Engineer: The target is a bacterial Rieske domain-containing protein, possibly just one domain of it: MLHMATWEKICSIADIPQGQRKSFPLGALDILVVSAGKHFYACSNECPVGGESLEDGDLQGHVMRCQAHSCRTDLSNGKCLSEADLEIAIFPLELRDGWIWVKA

The starting design is a helical minibinder of 91 residues: PSAGERIQELLQELLDNGVSLREAGERVRAEITDEDDLFYLAMLIIARIAEAGGSEANDEMYKAIKEENFEAAWQLIEQFLAEHPEEFSSQ

Folding the sequences together gives this model.
Amino acid sequence: MLHMATWEKICSIADIPQGQRKSFPLGALDILVVSAGKHFYACSNECPVGGESLEDGDLQGHVMRCQAHSCRTDLSNGKCLSEADLEIAIFPLELRDGWIWVKA
Amino acid sequence: PSAGERIQELLQELLDNGVSLREAGERVRAEITDEDDLFYLAMLIIARIAEAGGSEANDEMYKAIKEENFEAAWQLIEQFLAEHPEEFSSQ
């Protein structure tokens, strides 16, 4: 079956306070929603190096340091700062009707 | 609690005590100096407006947020709340 990306309602803006993040299952995906700076971001909740959950890492701004390997990933664009050419998926995000919506 | 958690708690406390969303927003804004926290406050208020059915006005507000123009977003919020006082008063 061909997967077609669709907009999905994830959580309220209030569920993710400024500077915080939370992961949400969405089908087979594990989506990390991050409140950093003036924006919200949505990305894969998987360390690009080892695939470990990013949610439990050390978040500084929009840069996540993975707990398992201490690699750093910029969650605003999905790029690994610690190893060249590694990245994670970034998903479109919109604020609608008081909710955070993600297209995945 | 983080600054964002404190902002959310203060806003909710004012609303629970019968302060209108417009006045509560102004009071909480007055306590904030960090620009990122101001954007978070704006987004919280926009979310509450959306819950009450203000969808078209919210689109313009969210656009101002995406453009990182707090003053534009705040002006739109203030204008909307001033035009709808009975819908956003807590009792």
């Amino acid at each position: 079956m061909l997967h077609m990306a669709t907009w999905e309602k994830i959580c309220s803006i209030a569920d993710i306070p400024q500077g915080q993040r939370k992961s949400f299952p969405l089908g087979a995906l594990d989506i990390l929603v991050v409140s950093a700076g003036k924006h919200f971001y949505a990305c894969s909740n998987e360390c690009p190096v080892g695939g470990e959950s990013l949610e439990d890492g050390d978040l500084q701004g929009h840069v996540m340091r993975c707990q398992a390997h201490s690699c750093r990933t910029d969650l605003s664009n999905g790029k690994c700062l610690s190893e060249a050419d590694l990245e994670i998926a970034i998903f479109p995000l919109e604020l609608r009707d008081g909710w955070i919506w993600v297209k995945a | 609690p983080s600054a964002g958690e404190r902002i959310q708690e203060l806003l909710q406390e004012l609303l629970d005590n019968g302060v209108s969303l417009r006045e509560a927003g102004e009071r909480v804004r007055a306590e904030i100096t960090d620009e990122d926290d101001l954007f978070y406050l704006a987004m919280l208020i926009i979310a509450r407006i959306a819950e009450a059915g203000g969808s078209e006005a919210n689109d313009e507000m969210y656009k101002a947020i995406k453009e990182e123009n707090f003053e534009a977003a705040w002006q739109l919020i203030e204008q909307f709340l001033a035009e709808h006082p009975e819908e956003f008063s807590s009792q």

Where does it sit?

Analyst: On a surface formed mainly by target residues Ser12 to Gln20, Ser35 to Phe40 and Leu95 to Gly98. All structures and effects here are computed predictions, plausible but unverified by measurement.

Engineer: Should the binder mutant Lys66 to Tyr be considered a downgrade from the start?

Analyst: Yes, a predicted downgrade, so the start remains the incumbent, our best so far. Lys66, on helix 4, has no steady target contact, yet the mutant cannot be placed reliably on the target. The contacts don't explain why.

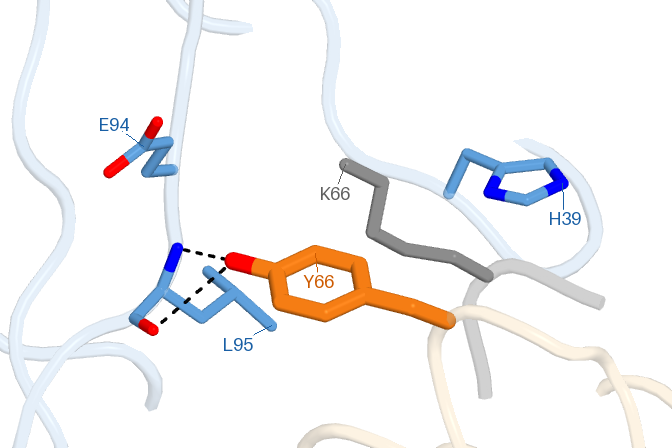
Lys66 to Tyr, with the old side chain gray, the new one orange, and target His39, Glu94 and Leu95 blue. Each close-up shows one of several predicted models, with close polar atoms joined by dashes; the text goes by what most predictions agree on, which may be fewer bonds.

Engineer: Give me a call on Ala50 to Ile: keep, cut, or indifferent?

Analyst: Indifferent; predicted binding is flat, and Ala50 stays. Either side chain rests against target Asp97 from helix 3. Binder Tyr62 gains contact with target Ile13 while binder Ala47 loses target Gly98, perhaps an even trade.

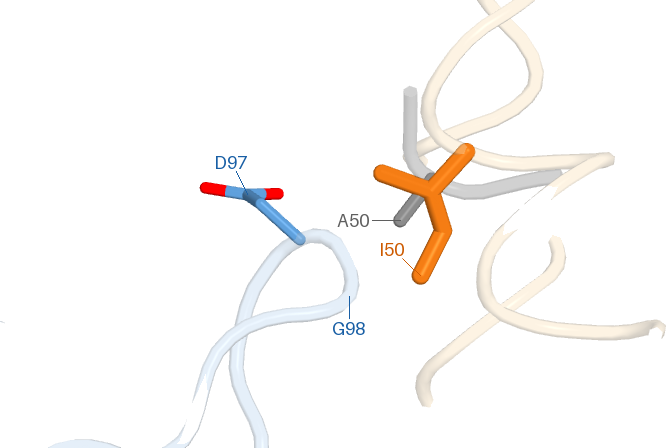
Ala50 to Ile, with target Asp97 and Gly98.

Engineer: How's binding affected by Ala47 to Asn?

Analyst: It isn't, really, in the prediction, so the incumbent stands. Asparagine at this helix 3 position meets target Gly98 just as alanine does, and finds no new partner.

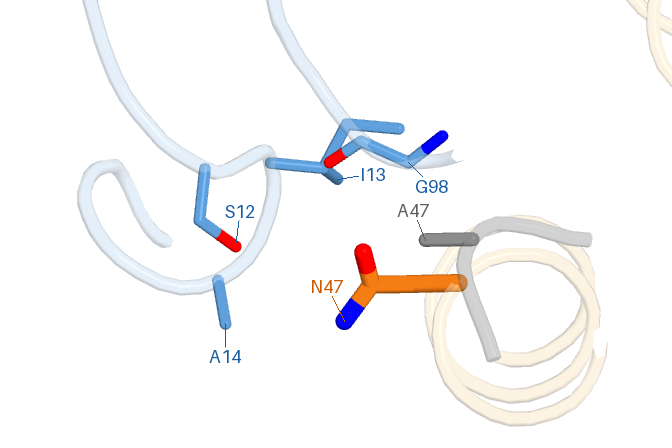
Ala47 to Asn, with target Ser12, Ile13, Ala14 and Gly98.

Engineer: Does Glu35 to Leu with Glu68 to Lys leave affinity intact?

Analyst: No, predicted affinity drops, and neither is kept. In the incumbent, both glutamates touch target Lys38: Glu35 forms a salt bridge with it, and Glu68, in a loop, also hydrogen-bonds to target His39. The mutant has no dependable bound arrangement. Removing two acids near a lysine plausibly hurts, but their shares can't be separated.

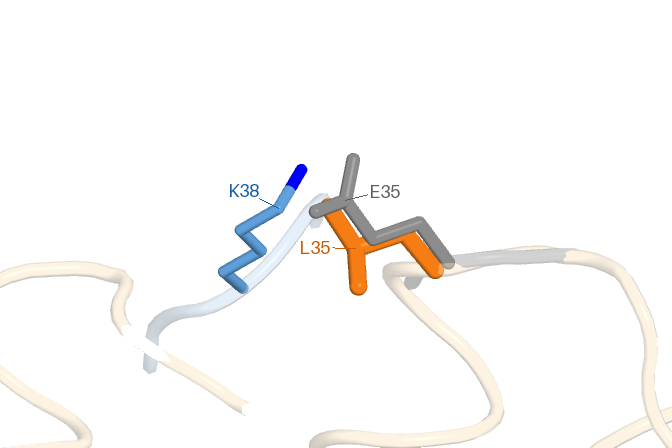
Glu35 to Leu, laid onto the earlier design's pose, with target Lys38.

Engineer: Is Gln8 to Ile with Glu35 to Tyr a downgrade from the incumbent?

Analyst: Yes, a computed downgrade, and we drop it. Gln8, on helix 1, lies against target Ala14, and Glu35 pairs with target Lys38. Where the mutant sits is uncertain. Tyrosine cannot supply the negative charge, though either substitution could be responsible.

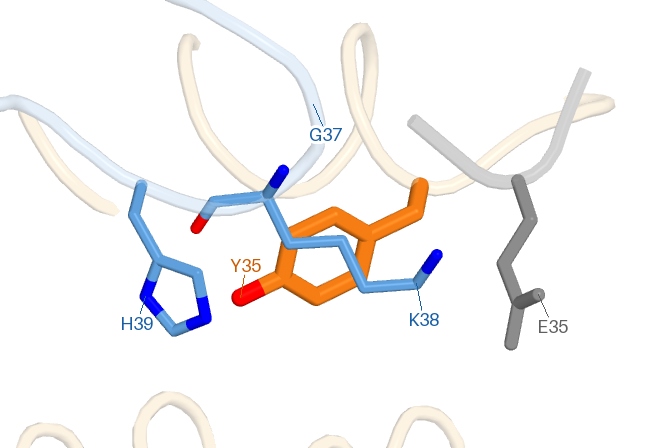
Glu35 to Tyr, laid onto the earlier design's pose, with target Gly37, Lys38 and His39.

Engineer: Keep, cut, or indifferent on Ala47 to Glu?

Analyst: Keep; predicted binding improves, making this the incumbent. Alanine touches only target Gly98. Glutamate retains that contact, reaches target Ile13 and hydrogen-bonds to the backbone of target Ala14. Its length probably spans a gap that alanine and asparagine leave open.

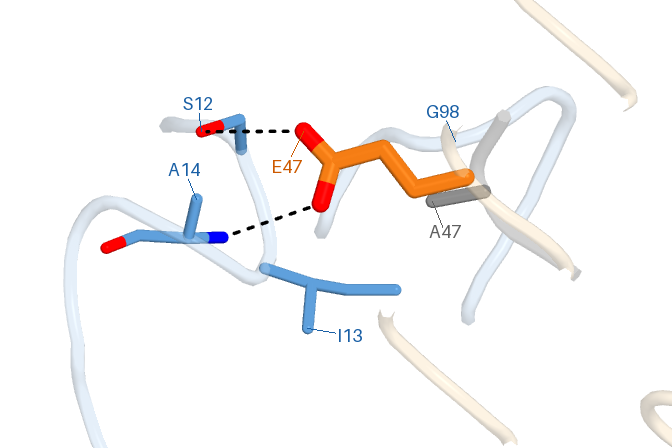
Ala47 to Glu, with target Ser12, Ile13, Ala14 and Gly98.

Engineer: How's binding affected by Glu35 to Arg with Ser55 to Lys?

Analyst: Very negatively, as modelled, so both are discarded. In the incumbent, Glu35 bridges to target Lys38, and Ser55, on helix 4, touches target Asp97. No convincing complex emerges for the mutant. Arginine may repel the target lysine, but this pair doesn't isolate that effect.

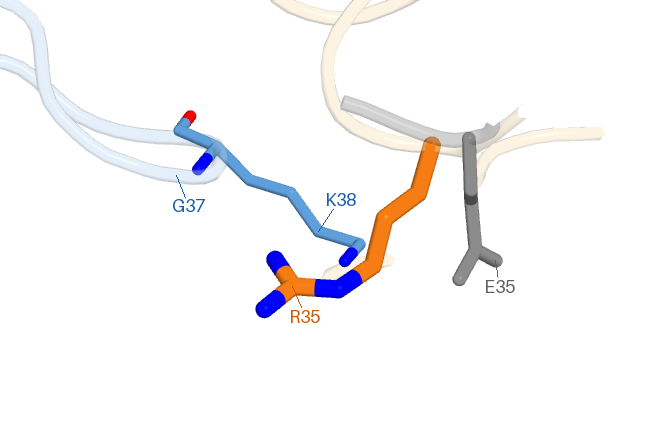
Glu35 to Arg, laid onto the earlier design's pose, with target Gly37 and Lys38.

Engineer: Does Phe39 to Ser with Tyr62 to Phe leave affinity intact?

Analyst: No, expected affinity falls, and the incumbent holds. Serine still touches target Lys38, as binder Phe39 does. Tyr62 lies against target Leu95 and Arg96 and hydrogen-bonds to the Gly98 backbone; phenylalanine contacts target Ile13, Leu95 and Gly98 without that bond. Binder Phe70 also gains packing against target Lys38 as Glu35 loses it. The missing hydroxyl at 62 or the missing ring at 39 could account for the decline.

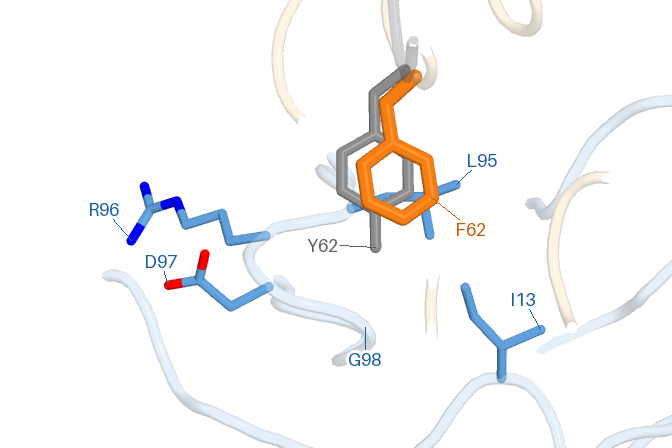
Tyr62 to Phe, with target Ile13, Leu95, Arg96, Asp97 and Gly98.

Engineer: Should Glu47 to Tyr with Ala50 to Lys count as a downgrade?

Analyst: Yes, a large predicted downgrade, and neither carries forward. Glu47 engages target Ile13, Ala14 and Gly98, and Ala50 touches target Asp97. The mutant's placement is unresolved. Two bulky side chains a helical turn apart may crowd this surface, even though lysine could in principle pair with the aspartate.

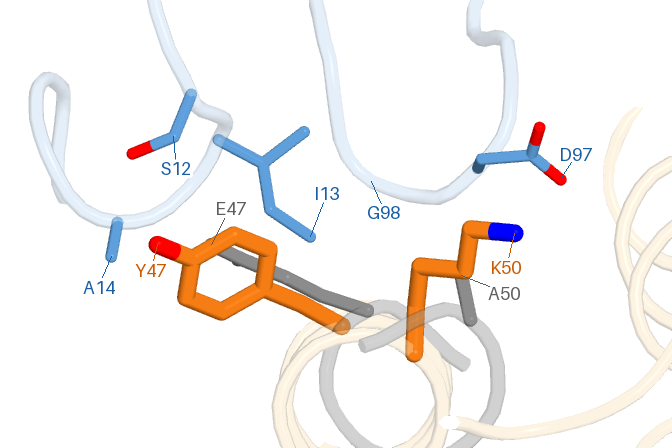
Glu47 to Tyr and Ala50 to Lys, with target Ile13, Ala14, Asp97 and Gly98.

Engineer: What's your call on Met43 to Ala with Glu47 to Met?

Analyst: Keep; modelled binding improves, and both enter the incumbent. Met43 touches target Ile13, Phe40 and Leu95, whereas alanine retains only Ile13. Met47 gives up glutamate's hydrogen bond but nestles against target Ile13, Ala14 and Gly98. Binder Tyr40 now reaches target Phe40, and binder Tyr62 reaches target Ile13. A flexible nonpolar chain may suit this patch while the smaller residue lets the rings settle in, but the credit belongs to the pair.

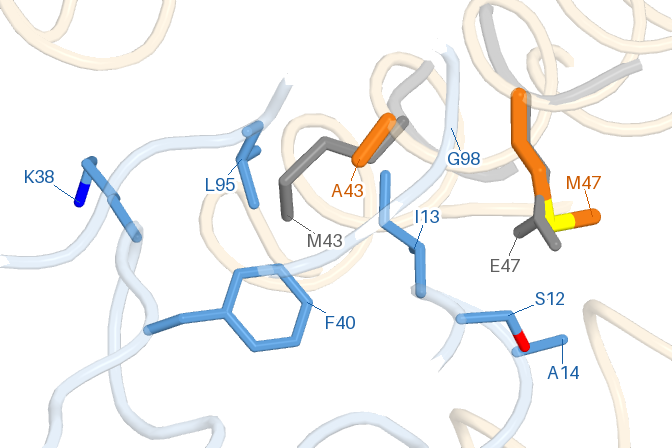
Met43 to Ala and Glu47 to Met, with target Ile13, Ala14, Phe40, Leu95 and Gly98.

Engineer: How does binding respond to Leu44 to Tyr with Ala50 to Glu?

Analyst: Negatively, by a wide predicted margin, so the incumbent stays. Leu44 rests on target Ala14 and Ala50 on target Asp97, while the mutant finds no reliable fit. Tyrosine may be too large, glutamate may repel the aspartate, or both.

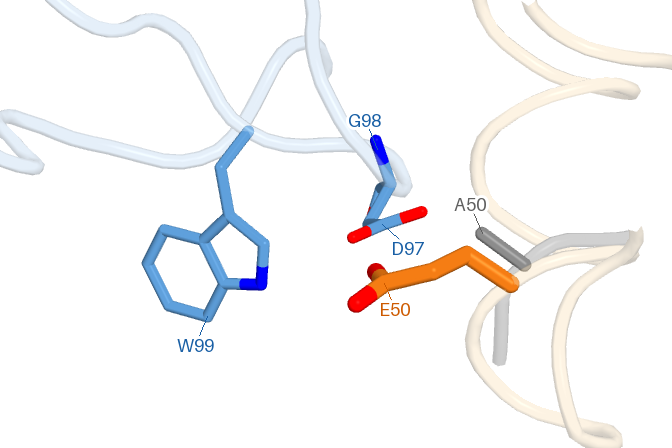
Ala50 to Glu, laid onto the earlier design's pose, with target Asp97, Gly98 and Trp99.

Engineer: Is affinity intact after Asp36 to Asn with Tyr62 to Asp?

Analyst: No, computed affinity drops sharply, and both are rejected. Asn36 keeps the backbone hydrogen bond to target Gln18 and the contact with Gly37, but loses the salt bridge to Lys38. Asp62 gives up tyrosine's contacts with target Ile13, Leu95, Arg96 and Gly98. It bonds to the backbone of target Asp97 instead, bringing like charges together. Binder Tyr40 and Ala43 also lose packing, though Leu44 gains some. Poorer charge pairing and lost packing probably both contribute.

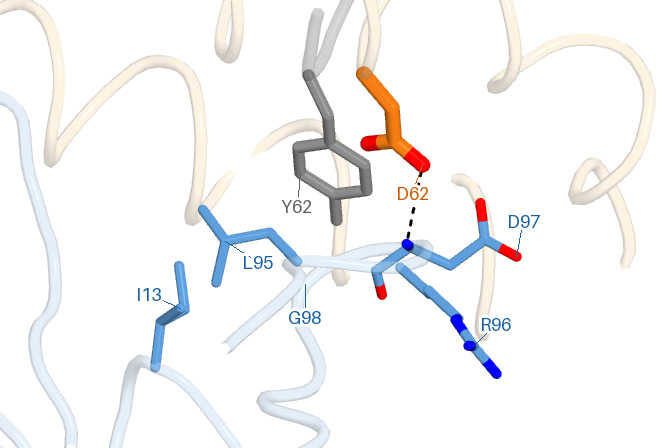
Tyr62 to Asp, with target Ile13, Leu95, Arg96, Asp97 and Gly98.

Engineer: Would Lys66 to Asn be a downgrade?

Analyst: Yes, a predicted downgrade, so lysine stays. Lys66 only grazes target His39 and Leu93, whereas asparagine contacts target Glu94 and hydrogen-bonds to the Leu95 backbone. Binder Phe39 and Tyr62 gain contacts too. However, target Lys38 loses its salt bridge with Asp36 and its packing with Glu68, and Tyr62 leaves target Ile13. The new contacts seem to come at the expense of more useful ones.

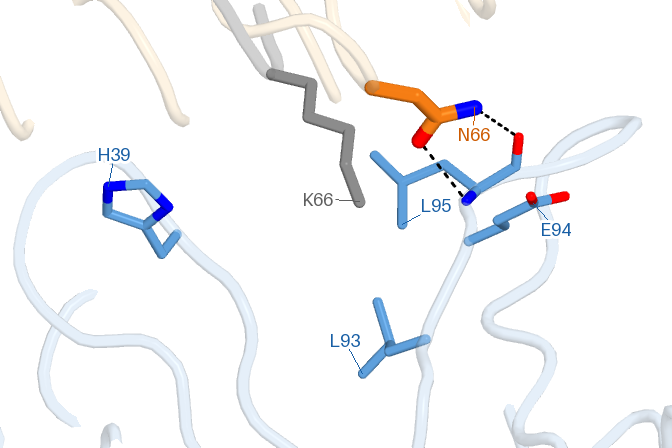
Lys66 to Asn, with target His39, Leu93, Glu94 and Leu95.

Engineer: Keep, cut, or indifferent on Asp36 to Met with Phe39 to Leu?

Analyst: Cut; predicted binding worsens greatly. Asp36 engages target Gln18, Gly37 and Lys38, and binder Phe39 leans on that same lysine. The mutant has no trustworthy docked position. Losing the salt bridge is a plausible cause, though losing the ring may matter too.

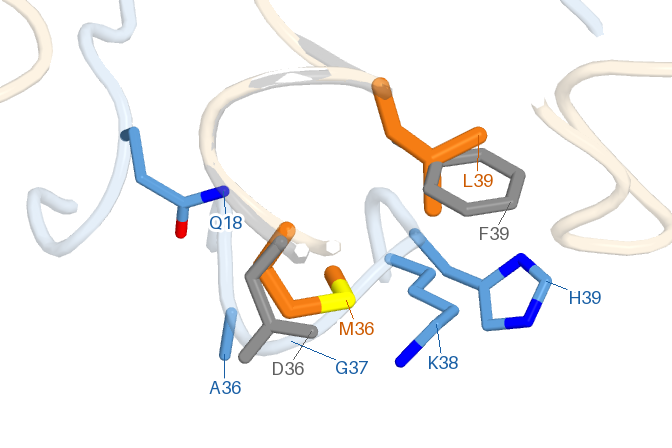
Asp36 to Met and Phe39 to Leu, laid onto the earlier design's pose, with target Gln18, Gly37, Lys38 and His39.

Engineer: How's binding affected by Glu35 to Arg alone?

Analyst: Very negatively, in the prediction, so Glu35 remains. Glutamate lies against target Lys38 and pairs with its charge; with arginine, the binder can't be positioned with confidence. This substitution is damaging without any change at binder Ser55, likely because it sets one positive charge beside another.

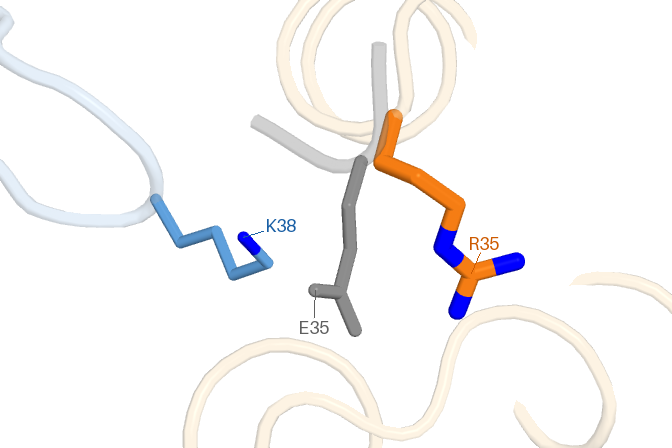
Glu35 to Arg, with target Lys38.

Engineer: Does Ser2 to Leu leave affinity intact?

Analyst: Predicted affinity actually increases, and the mutant becomes the incumbent. Ser2, in a loop, just brushes target Pro17, Gln18 and Gln20, and leucine has no lasting target contact. Elsewhere, binder Glu5 trades packing against target Pro17 for a hydrogen bond to Gln20. Binder Asp37 gains a hydrogen bond to target Gln18 as Asp36 loses its own. Asp36 gains packing against target Lys38, while Glu35 loses its salt bridge. The benefit appears indirect, and these exchanges don't clearly explain it.

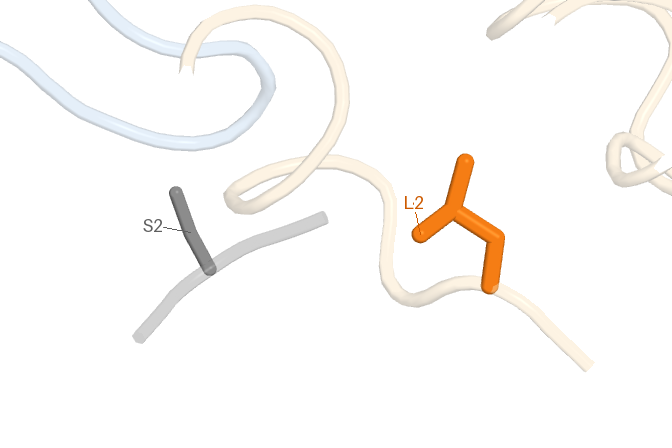
Ser2 to Leu, with the old binder laid onto the new pose and no target residue close enough to draw.

Engineer: Which design is best overall?

Analyst: The one carrying Ser2 to Leu, Met43 to Ala and Ala47 to Met, the last by way of glutamate. It is predicted to bind far better than the start, with a confidently modelled interface: PLAGERIQELLQELLDNGVSLREAGERVRAEITDEDDLFYLAALIIMRIAEAGGSEANDEMYKAIKEENFEAAWQLIEQFLAEHPEEFSSQ

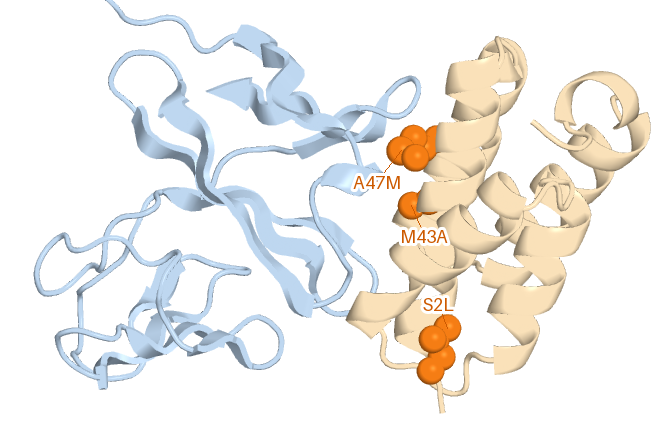
The whole final complex, with the target pale blue, the binder pale orange and the side chains that differ from the start as orange spheres.

Engineer: What does this target want from a binder?

Analyst: The predictions favor an interface carried by helix 3, supported by Tyr62 on helix 4. Around target Ile13 and Ala14, they favor a long, flexible side chain at binder position 47, best as methionine paired with Ala43, alongside Leu44. Binder Tyr40 covers target Ile16 to Gln18 and Phe40, while Tyr62 offers a ring for packing and a hydroxyl for the target's Gly98 backbone.

Around target Lys38, they favor the binder's acidic Glu35, Asp36 and Glu68, together with Phe39, although Glu35's salt bridge itself isn't indispensable. At the margins, they prefer Leu2 and Lys66, for less certain reasons.

The clearest things to avoid in the binder are arginine at 35 and tyrosine or asparagine at 66. On the weaker evidence of paired substitutions, the predictions also disfavor removing the charge at 36, tyrosine at 44 or 47, a charge at 50, and an acid at 62 beside target Asp97.